The target was the addiction module toxin RelE from the Parcubacteria group: MEIVFSNARAQKFFENIDKHIRPRVVRGLELLERYGNALGMPHSKALGGGLFELRIIGITHIRFVYAFSRNRIFILHIFHKKTVRIAQHDIAYARAQFKAWRRGIA

The starting binder was an antibody Fv: VH: EVQLVESGAEVKKPGSSVKVSCKASGGSFSNGAYTWVRQAPGQGLEWVGGFLPIAGLGNYAQKFQGRVTITADESTSTAYMELTSLTSEDTAVYYCARSENPFGGWFDPWGQGTLVTVSS VL: DIQLTQSPSSLSASVGDRVTITCQASQDILDSLNWYQQKPGKAPNLLIYDADELHTGVPSRFRGSGSGTDFTFTISSLQPEDIATYYCQQWYDNEPTFGQGTRLEIK

Predicted complex (target, then binder):
Amino acid sequence: MEIVFSNARAQKFFENIDKHIRPRVVRGLELLERYGNALGMPHSKALGGGLFELRIIGITHIRFVYAFSRNRIFILHIFHKKTVRIAQHDIAYARAQFKAWRRGIA
Amino acid sequence: EVQLVESGAEVKKPGSSVKVSCKASGGSFSNGAYTWVRQAPGQGLEWVGGFLPIAGLGNYAQKFQGRVTITADESTSTAYMELTSLTSEDTAVYYCARSENPFGGWFDPWGQGTLVTVSS
Amino acid sequence: DIQLTQSPSSLSASVGDRVTITCQASQDILDSLNWYQQKPGKAPNLLIYDADELHTGVPSRFRGSGSGTDFTFTISSLQPEDIATYYCQQWYDNEPTFGQGTRLEIK
Repeated sequence: MEIVFSNARAQKFFENIDKHIRPRVVRGLELLERYGNALGMPHSKALGGGLFELRIIGITHIRFVYAFSRNRIFILHIFHKKTVRIAQHDIAYARAQFKAWRRGIA
Repeated sequence: EVQLVESGAEVKKPGSSVKVSCKASGGSFSNGAYTWVRQAPGQGLEWVGGFLPIAGLGNYAQKFQGRVTITADESTSTAYMELTSLTSEDTAVYYCARSENPFGGWFDPWGQGTLVTVSS
Repeated sequence: DIQLTQSPSSLSASVGDRVTITCQASQDILDSLNWYQQKPGKAPNLLIYDADELHTGVPSRFRGSGSGTDFTFTISSLQPEDIATYYCQQWYDNEPTFGQGTRLEIK
């Protein structure tokens, strides 16, 4: 399944990820692309409303929020996680990006 | 525009299995998920499960887990639902629909429905 | 399993009336709720997705609103062709469920 960055903010965040952690980030995205929804804990967690959290092994401070749409995986948001729980404003942002995409295909 | 046409009505005995089909036309078969929703006579709608052909990914309602399998044949643009160990409680119209994603979303379009009657 | 409860179960109204149907979820589902129309002997038809978004080609007299646990479906001016059963459907927890349905008849 193809991975797509849904917006420029997510794309730019990904491009600016530190080179020392980038190989692990790329590995996490390869697992997501290969396994899709079969990618379970500890790598992926459902957030509700069709949103999923991708966790990168060995990297506790960066999170990806993604969703499935048709035959693709959309990276909706990438951010620094400051606490154990994902902040509501980061979930709300990702949800708004997903809703905007869904309006375009409805 | 995708259109869905389902197989004809079936009469089955308790303990048997049924396999119904859903043929897609007018669009890309692999660019969507295929789901089944059933409706018992005089009753409401009940989601059975869905399947995304391009990824081989199925998602089934817990009630049906272990009894239902949804598959696809891309060469014929056809999805299939097989339900095993039938009882009279399985008598319903079985609608196929195209779902927005493999976990649900909206369902559009719908097939015309297949009546499955389970009686001894 | 997320339960959806529709109210009322059935109603009769006159052409031109405003019709309101509610759907209550057993937990917060944000805006992951859709509305369908099913005419007798036919498959369901998508009307509204994501609580308040009108599906392409659906008449503007149909409207949805709400979020969280309480959702409302409104027909601003009832038409004869609106005789149907209406269902809400959630997909928040990746196991879609439907409300029990609301049967709408014309007086």

The site combined a helical face rich in basic residues (R95, F98, K99, R102, R103), strand residues such as F52 and F68, and loops bearing N37, G49 and R70. Binder residues are marked HC (heavy chain) or LC (light chain) and numbered sequentially along each chain; unmarked residues belong to the target. All structures were modeled, so every effect on binding is a prediction rather than a measurement. Each candidate was compared with the parent, the best design up to that point.

## Candidate 1

LC E53→Y replaced a salt bridge to R103, and LC Y92→H altered a residue lying against G48 and G49. The predicted effect was much weaker binding. No reliable pose emerged, leaving the cause unresolved, and the parent was kept.

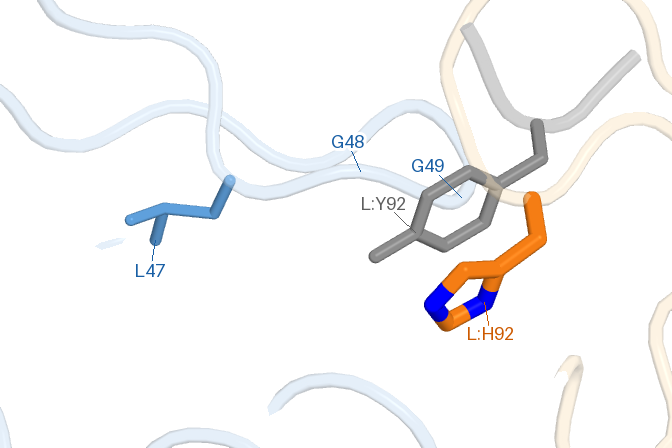
LC Y92→H is shown with target L47, G48 and G49, with the old side chain gray, the new one orange and target residues blue. Here and below, any dashes link polar atoms that lie close in one sampled model; the text follows the consensus of the predictions, so the two can differ.

## Candidate 2

HC N31→D, HC L57→G and LC L30→W changed residues touching R70, N37 and R95, respectively. Predicted association was favored over the parent, and all three were carried forward. LC W30 spread across G48, G49, L51, I91 and R95, LC D31 gained a salt bridge to R95, and both new HC residues only grazed the target. The indole's broad coverage plausibly helped, although it was not tested alone.

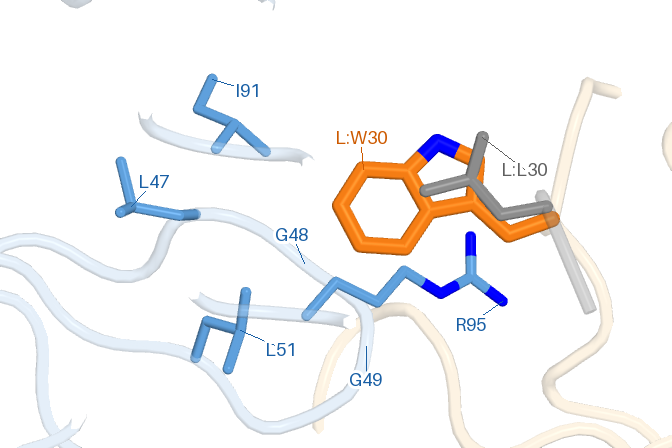
LC L30→W is shown with target G48, G49, L51, I91 and R95.

## Candidate 3

LC W30→M replaced that indole, and LC D31→N neutralized the salt-bridge partner of R95 and K99. The modeled interaction suffered greatly. LC M30 touched only R95, and LC N31 made a hydrogen bond to it, suggesting losses in both coverage and charge pairing.

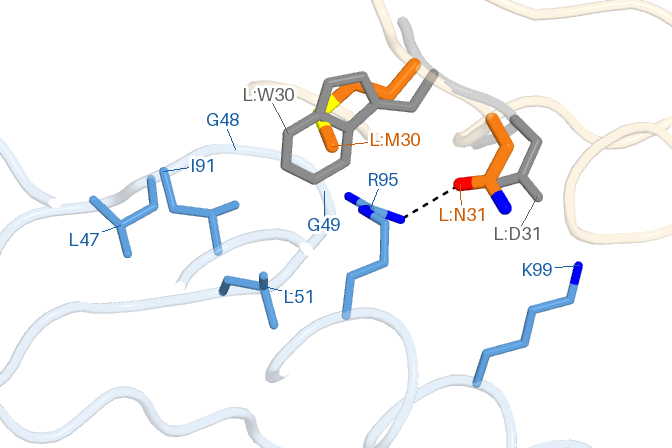
LC W30→M and LC D31→N are shown with target G49, I91, R95 and K99.

## Candidate 4

HC N59→D changed a residue at the edge of N37, HC F103→I removed a ring nestled against N37, F52 and F68, and LC D50→F removed a salt bridge to R102. Together they were predicted to strongly disfavor binding. The complex could not be modeled reliably, so no contact could be blamed.

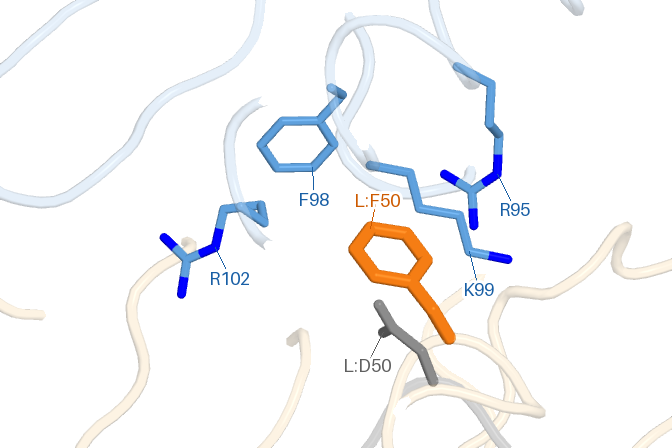
LC D50→F is shown with target R95, F98, K99 and R102.

## Candidate 5

HC I54→V shortened a side chain touching N71, HC R98→K changed a positive residue near R70, and HC S99→M altered one without stable target contact. The variant was computed to be about affinity-neutral and was not adopted. HC V54 still reached N71, while the other two stayed clear of the target, consistent with peripheral roles.

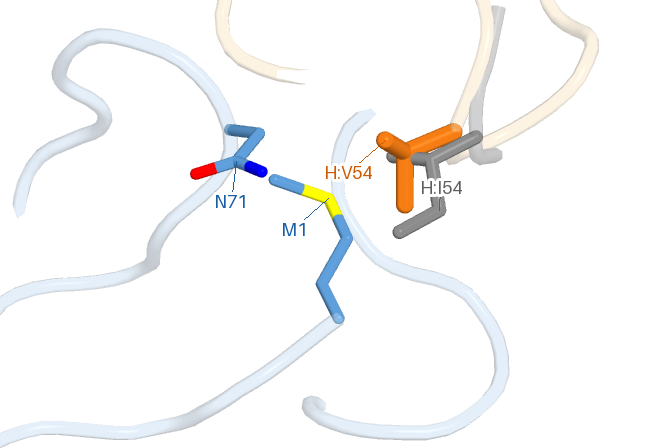
HC I54→V is shown with target M1 and N71.

## Candidate 6

HC P102→T changed a contact with N37, and LC Y92→E changed a residue touching G48 and bonded through its backbone to G49. Binding was expected to weaken. HC T102 hydrogen-bonded to N37 and LC E92 added a salt bridge to R95, but LC W30 lost G48 and G49. The new polar contacts may not have repaid that lost packing.

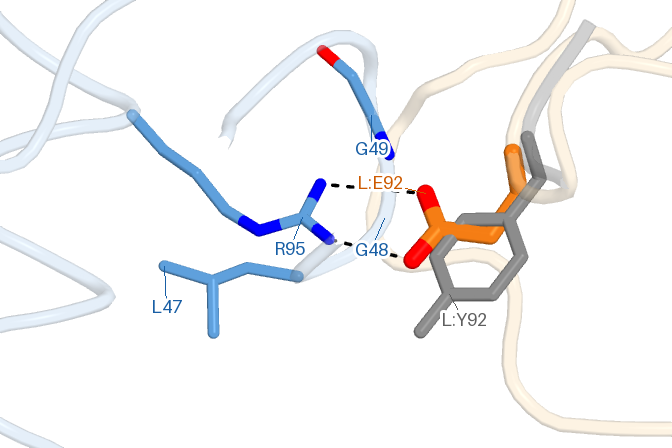
LC Y92→E is shown with target G48, G49 and R95.

## Candidate 7

HC I54→K changed the N71 contact, and HC S99→G removed a side chain without a steady target partner. Modeled association was favored, making this the parent. HC K54 only brushed N71, HC G99 stayed clear of the target, and HC S30 gained a backbone hydrogen bond to N71. These small shifts did not clearly explain the gain.

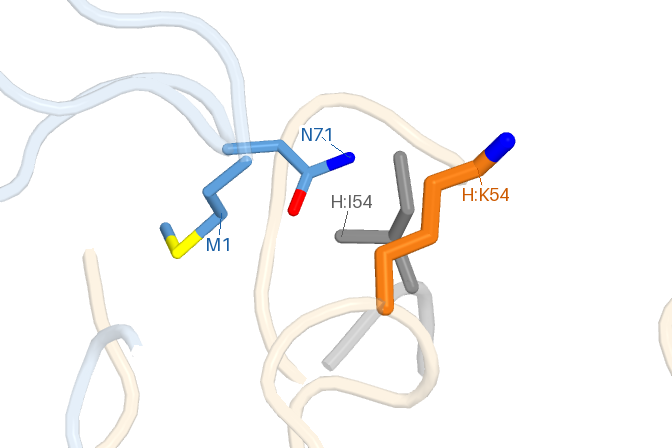
HC I54→K is shown with target M1 and N71.

## Candidate 8

HC F51→P changed a residue lacking stable target contact, and LC Y92→M replaced the ring beside G48 and G49. The predicted interaction benefited, and both changes were retained. LC M92 kept the G48 contact and the backbone bond to G49, while HC P102 gained F68. Several other HC contacts disappeared, so the source of the improvement was unclear.

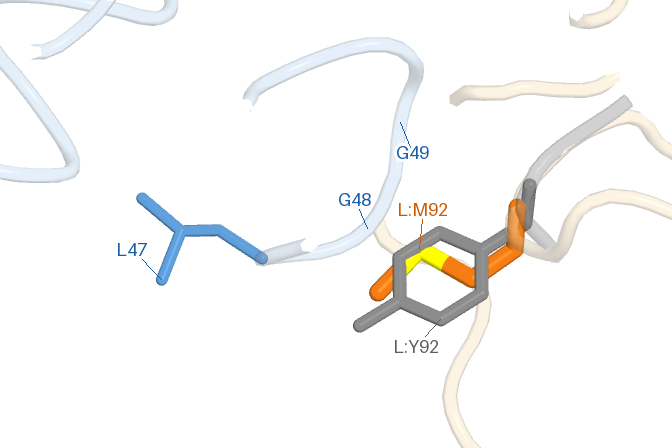
LC Y92→M is shown with target L47, G48 and G49.

## Candidate 9

HC D31→R reversed a charge resting against R70, and LC D50→L removed the acid paired with R102. The pair strongly disfavored binding in the model. HC R31 lost target contact, and LC L50 leaned on K99 instead. Both changes removed negative charge beside arginines, a likely cost.

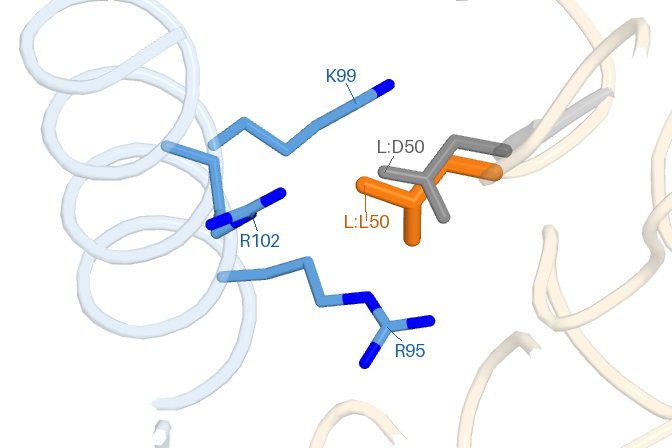
LC D50→L is shown with target R95, K99 and R102.

## Candidate 10

HC R98→N removed the positive charge near R70, LC Y49→T replaced a framework ring touching R103 and A106, and LC N94→I changed a residue just reaching F52. The variant was predicted to be strongly affinity-reducing. LC I94 gained A46 and F52, but LC T49 lost the target and HC W106 lost I105 and A106. Reduced packing at the target's C-terminus may have dominated.

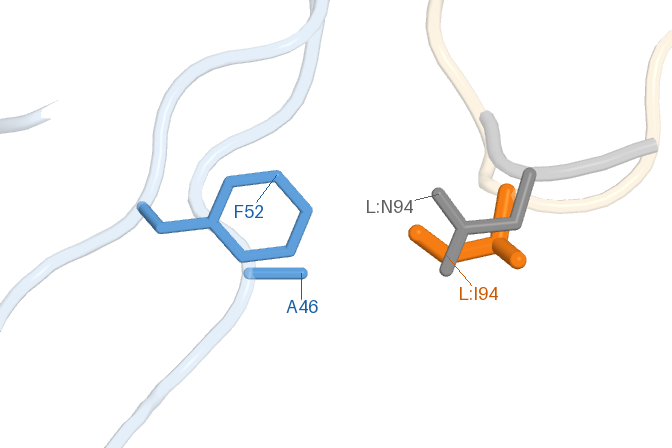
LC N94→I is shown with target A46 and F52.

## Candidate 11

LC D31→Y replaced the partner of R95 and K99, and LC W91→Y shrank a ring spanning G49, G50, F98 and R102. The computed result was far weaker binding. LC Y31 touched both basic residues without salt bridges, while LC Y91 kept G49 and hydrogen-bonded to R102 but lost G50 and F98. Either loss could have contributed.

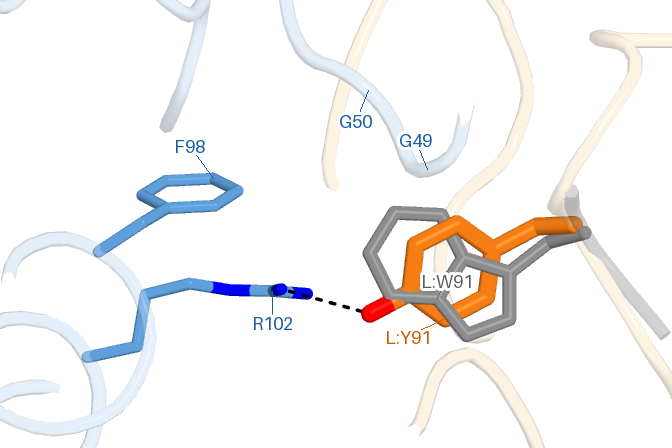
LC W91→Y is shown with target G49, G50, F98 and R102.

## Candidate 12

HC F103→Y added a hydroxyl to the ring against N37, F52 and F68, and LC D50→Y removed the R102 salt bridge. Predicted association was disfavored relative to the parent. HC Y103 bonded to the N37 backbone but lost F68, and LC Y50 lay against F98 and K99. These contacts apparently did not make up for those lost.

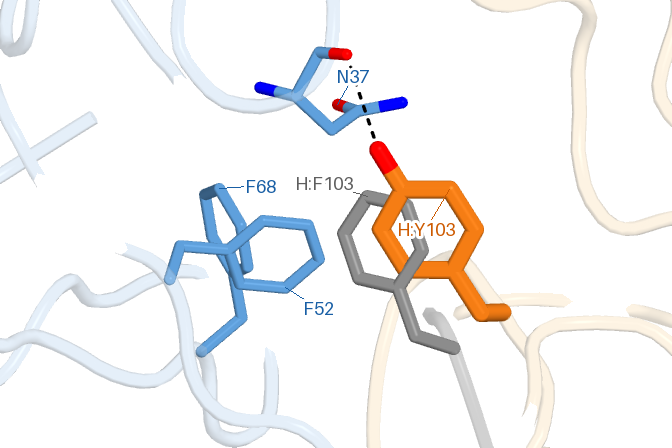
HC F103→Y is shown with target N37, F52 and F68.

## Candidate 13

LC W30→F and LC W91→F replaced two indoles that flanked G49 and reached I91 and F98, respectively. The computed interaction suffered severely. LC F30 retained only R95 and LC F91 only G49, suggesting that ring size mattered beyond aromatic character.

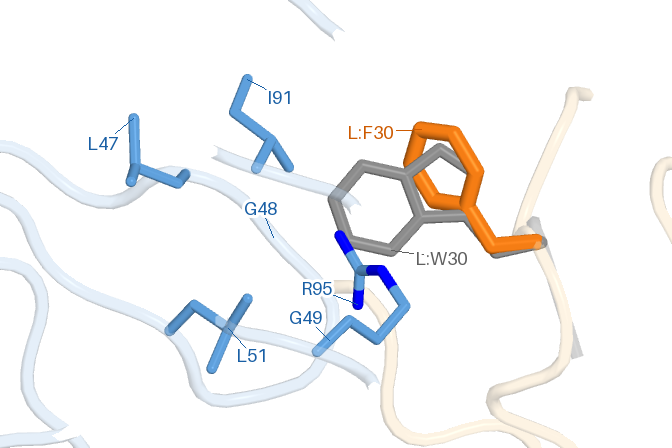
LC W30→F is shown with target G48, G49, I91 and R95.

## Candidate 14

HC D31→G changed the R70 contact, HC P102→A changed a residue touching N37 and F68, and LC W91→F replaced the indole between G49 and F98. The combination was expected to strongly disfavor binding. Both HC residues now only skimmed the target, and LC F91 lost G50 and F98. The smaller side chains probably left the interface underfilled.

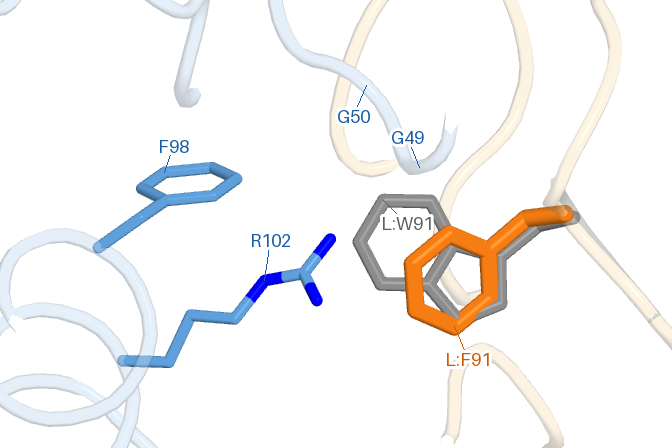
LC W91→F is shown with target G49, G50, F98 and R102.

## Candidate 15

LC M92→Y restored the original ring beside G48, LC N94→F enlarged a residue near F52, and LC E95→S changed one without stable target contact. The variant was affinity-reducing in the model. LC Y92 preserved the backbone bond to G49, and LC F94 gained A46 and F52, so the contacts did not explain the decline.

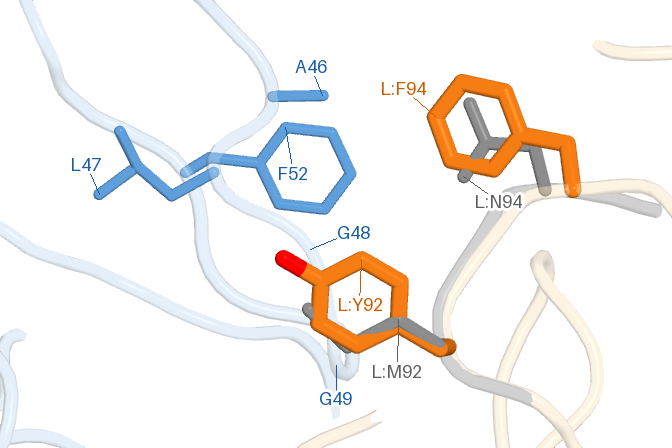
LC M92→Y and LC N94→F are shown with target A46, G48, G49 and F52.

## Candidate 16

HC P102→K replaced the ring against N37 and F68, and LC D31→G removed the acid bridging R95 and K99. Binding was predicted to become much weaker. HC K102 only grazed N37, and LC G31 scarcely reached R95. A new salt bridge from LC E53 to K99 apparently could not compensate.

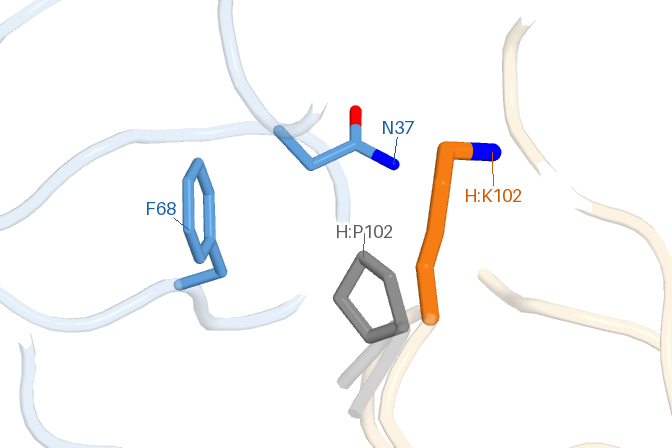
HC P102→K is shown with target N37 and F68.

## Candidate 17

HC E100→I replaced an acid lying against R102, and LC E53→N removed the salt bridge to R103. Modeled association was strongly disfavored. HC I100 bonded to R70 through its backbone but no longer touched R102, while LC N53 kept only a hydrogen bond to R103. Reduced charge complementarity was a plausible cause.

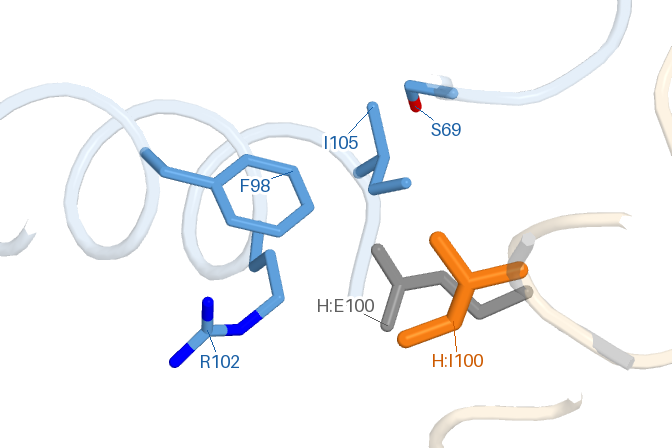
HC E100→I is shown with target S69, F98, R102 and I105.

## Final design and target preferences

Candidate 8 was best overall, with a confidently modeled interface and predicted binding far better than the start. It carried HC N31→D, F51→P, I54→K, L57→G and S99→G, together with LC L30→W and Y92→M.

Its sequence was: VH: EVQLVESGAEVKKPGSSVKVSCKASGGSFSDGAYTWVRQAPGQGLEWVGGPLPKAGGGNYAQKFQGRVTITADESTSTAYMELTSLTSEDTAVYYCARGENPFGGWFDPWGQGTLVTVSS VL: DIQLTQSPSSLSASVGDRVTITCQASQDIWDSLNWYQQKPGKAPNLLIYDADELHTGVPSRFRGSGSGTDFTFTISSLQPEDIATYYCQQWMDNEPTFGQGTRLEIK

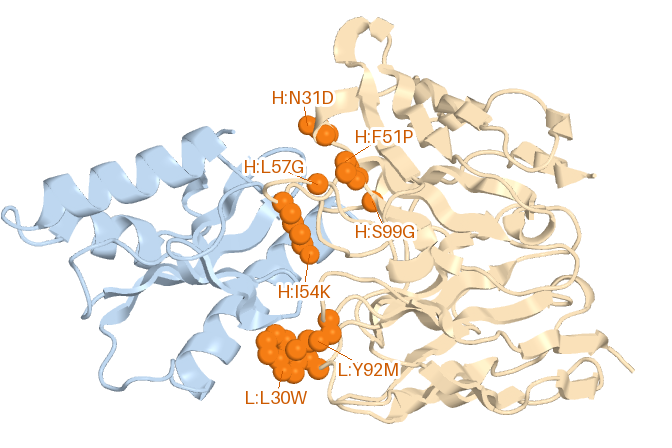
The final complex is shown with the target pale blue, the binder pale orange and side chains differing from the start as orange spheres.

Because changes were always combined, the preferences of single positions remained inferences. The predictions favored acids facing the basic helix: LC D31 for R95 and K99, LC D50 for R102 and LC E53 for R103, supported by LC D52 and HC E100. They favored tryptophans at LC 30 and LC 91, spanning from the target's G48–G50 stretch to the helix, with LC M92 keeping the backbone bond to G49. HC P102 and HC F103 supplied nonpolar rings against N37 and F68, while LC Y49 and HC W106 covered the target's C-terminus. HC 54 and HC 99 appeared tolerant of substitution.

The predictions argued against neutralizing those acids, shrinking either LC tryptophan, or trading established packing for extra polar contacts.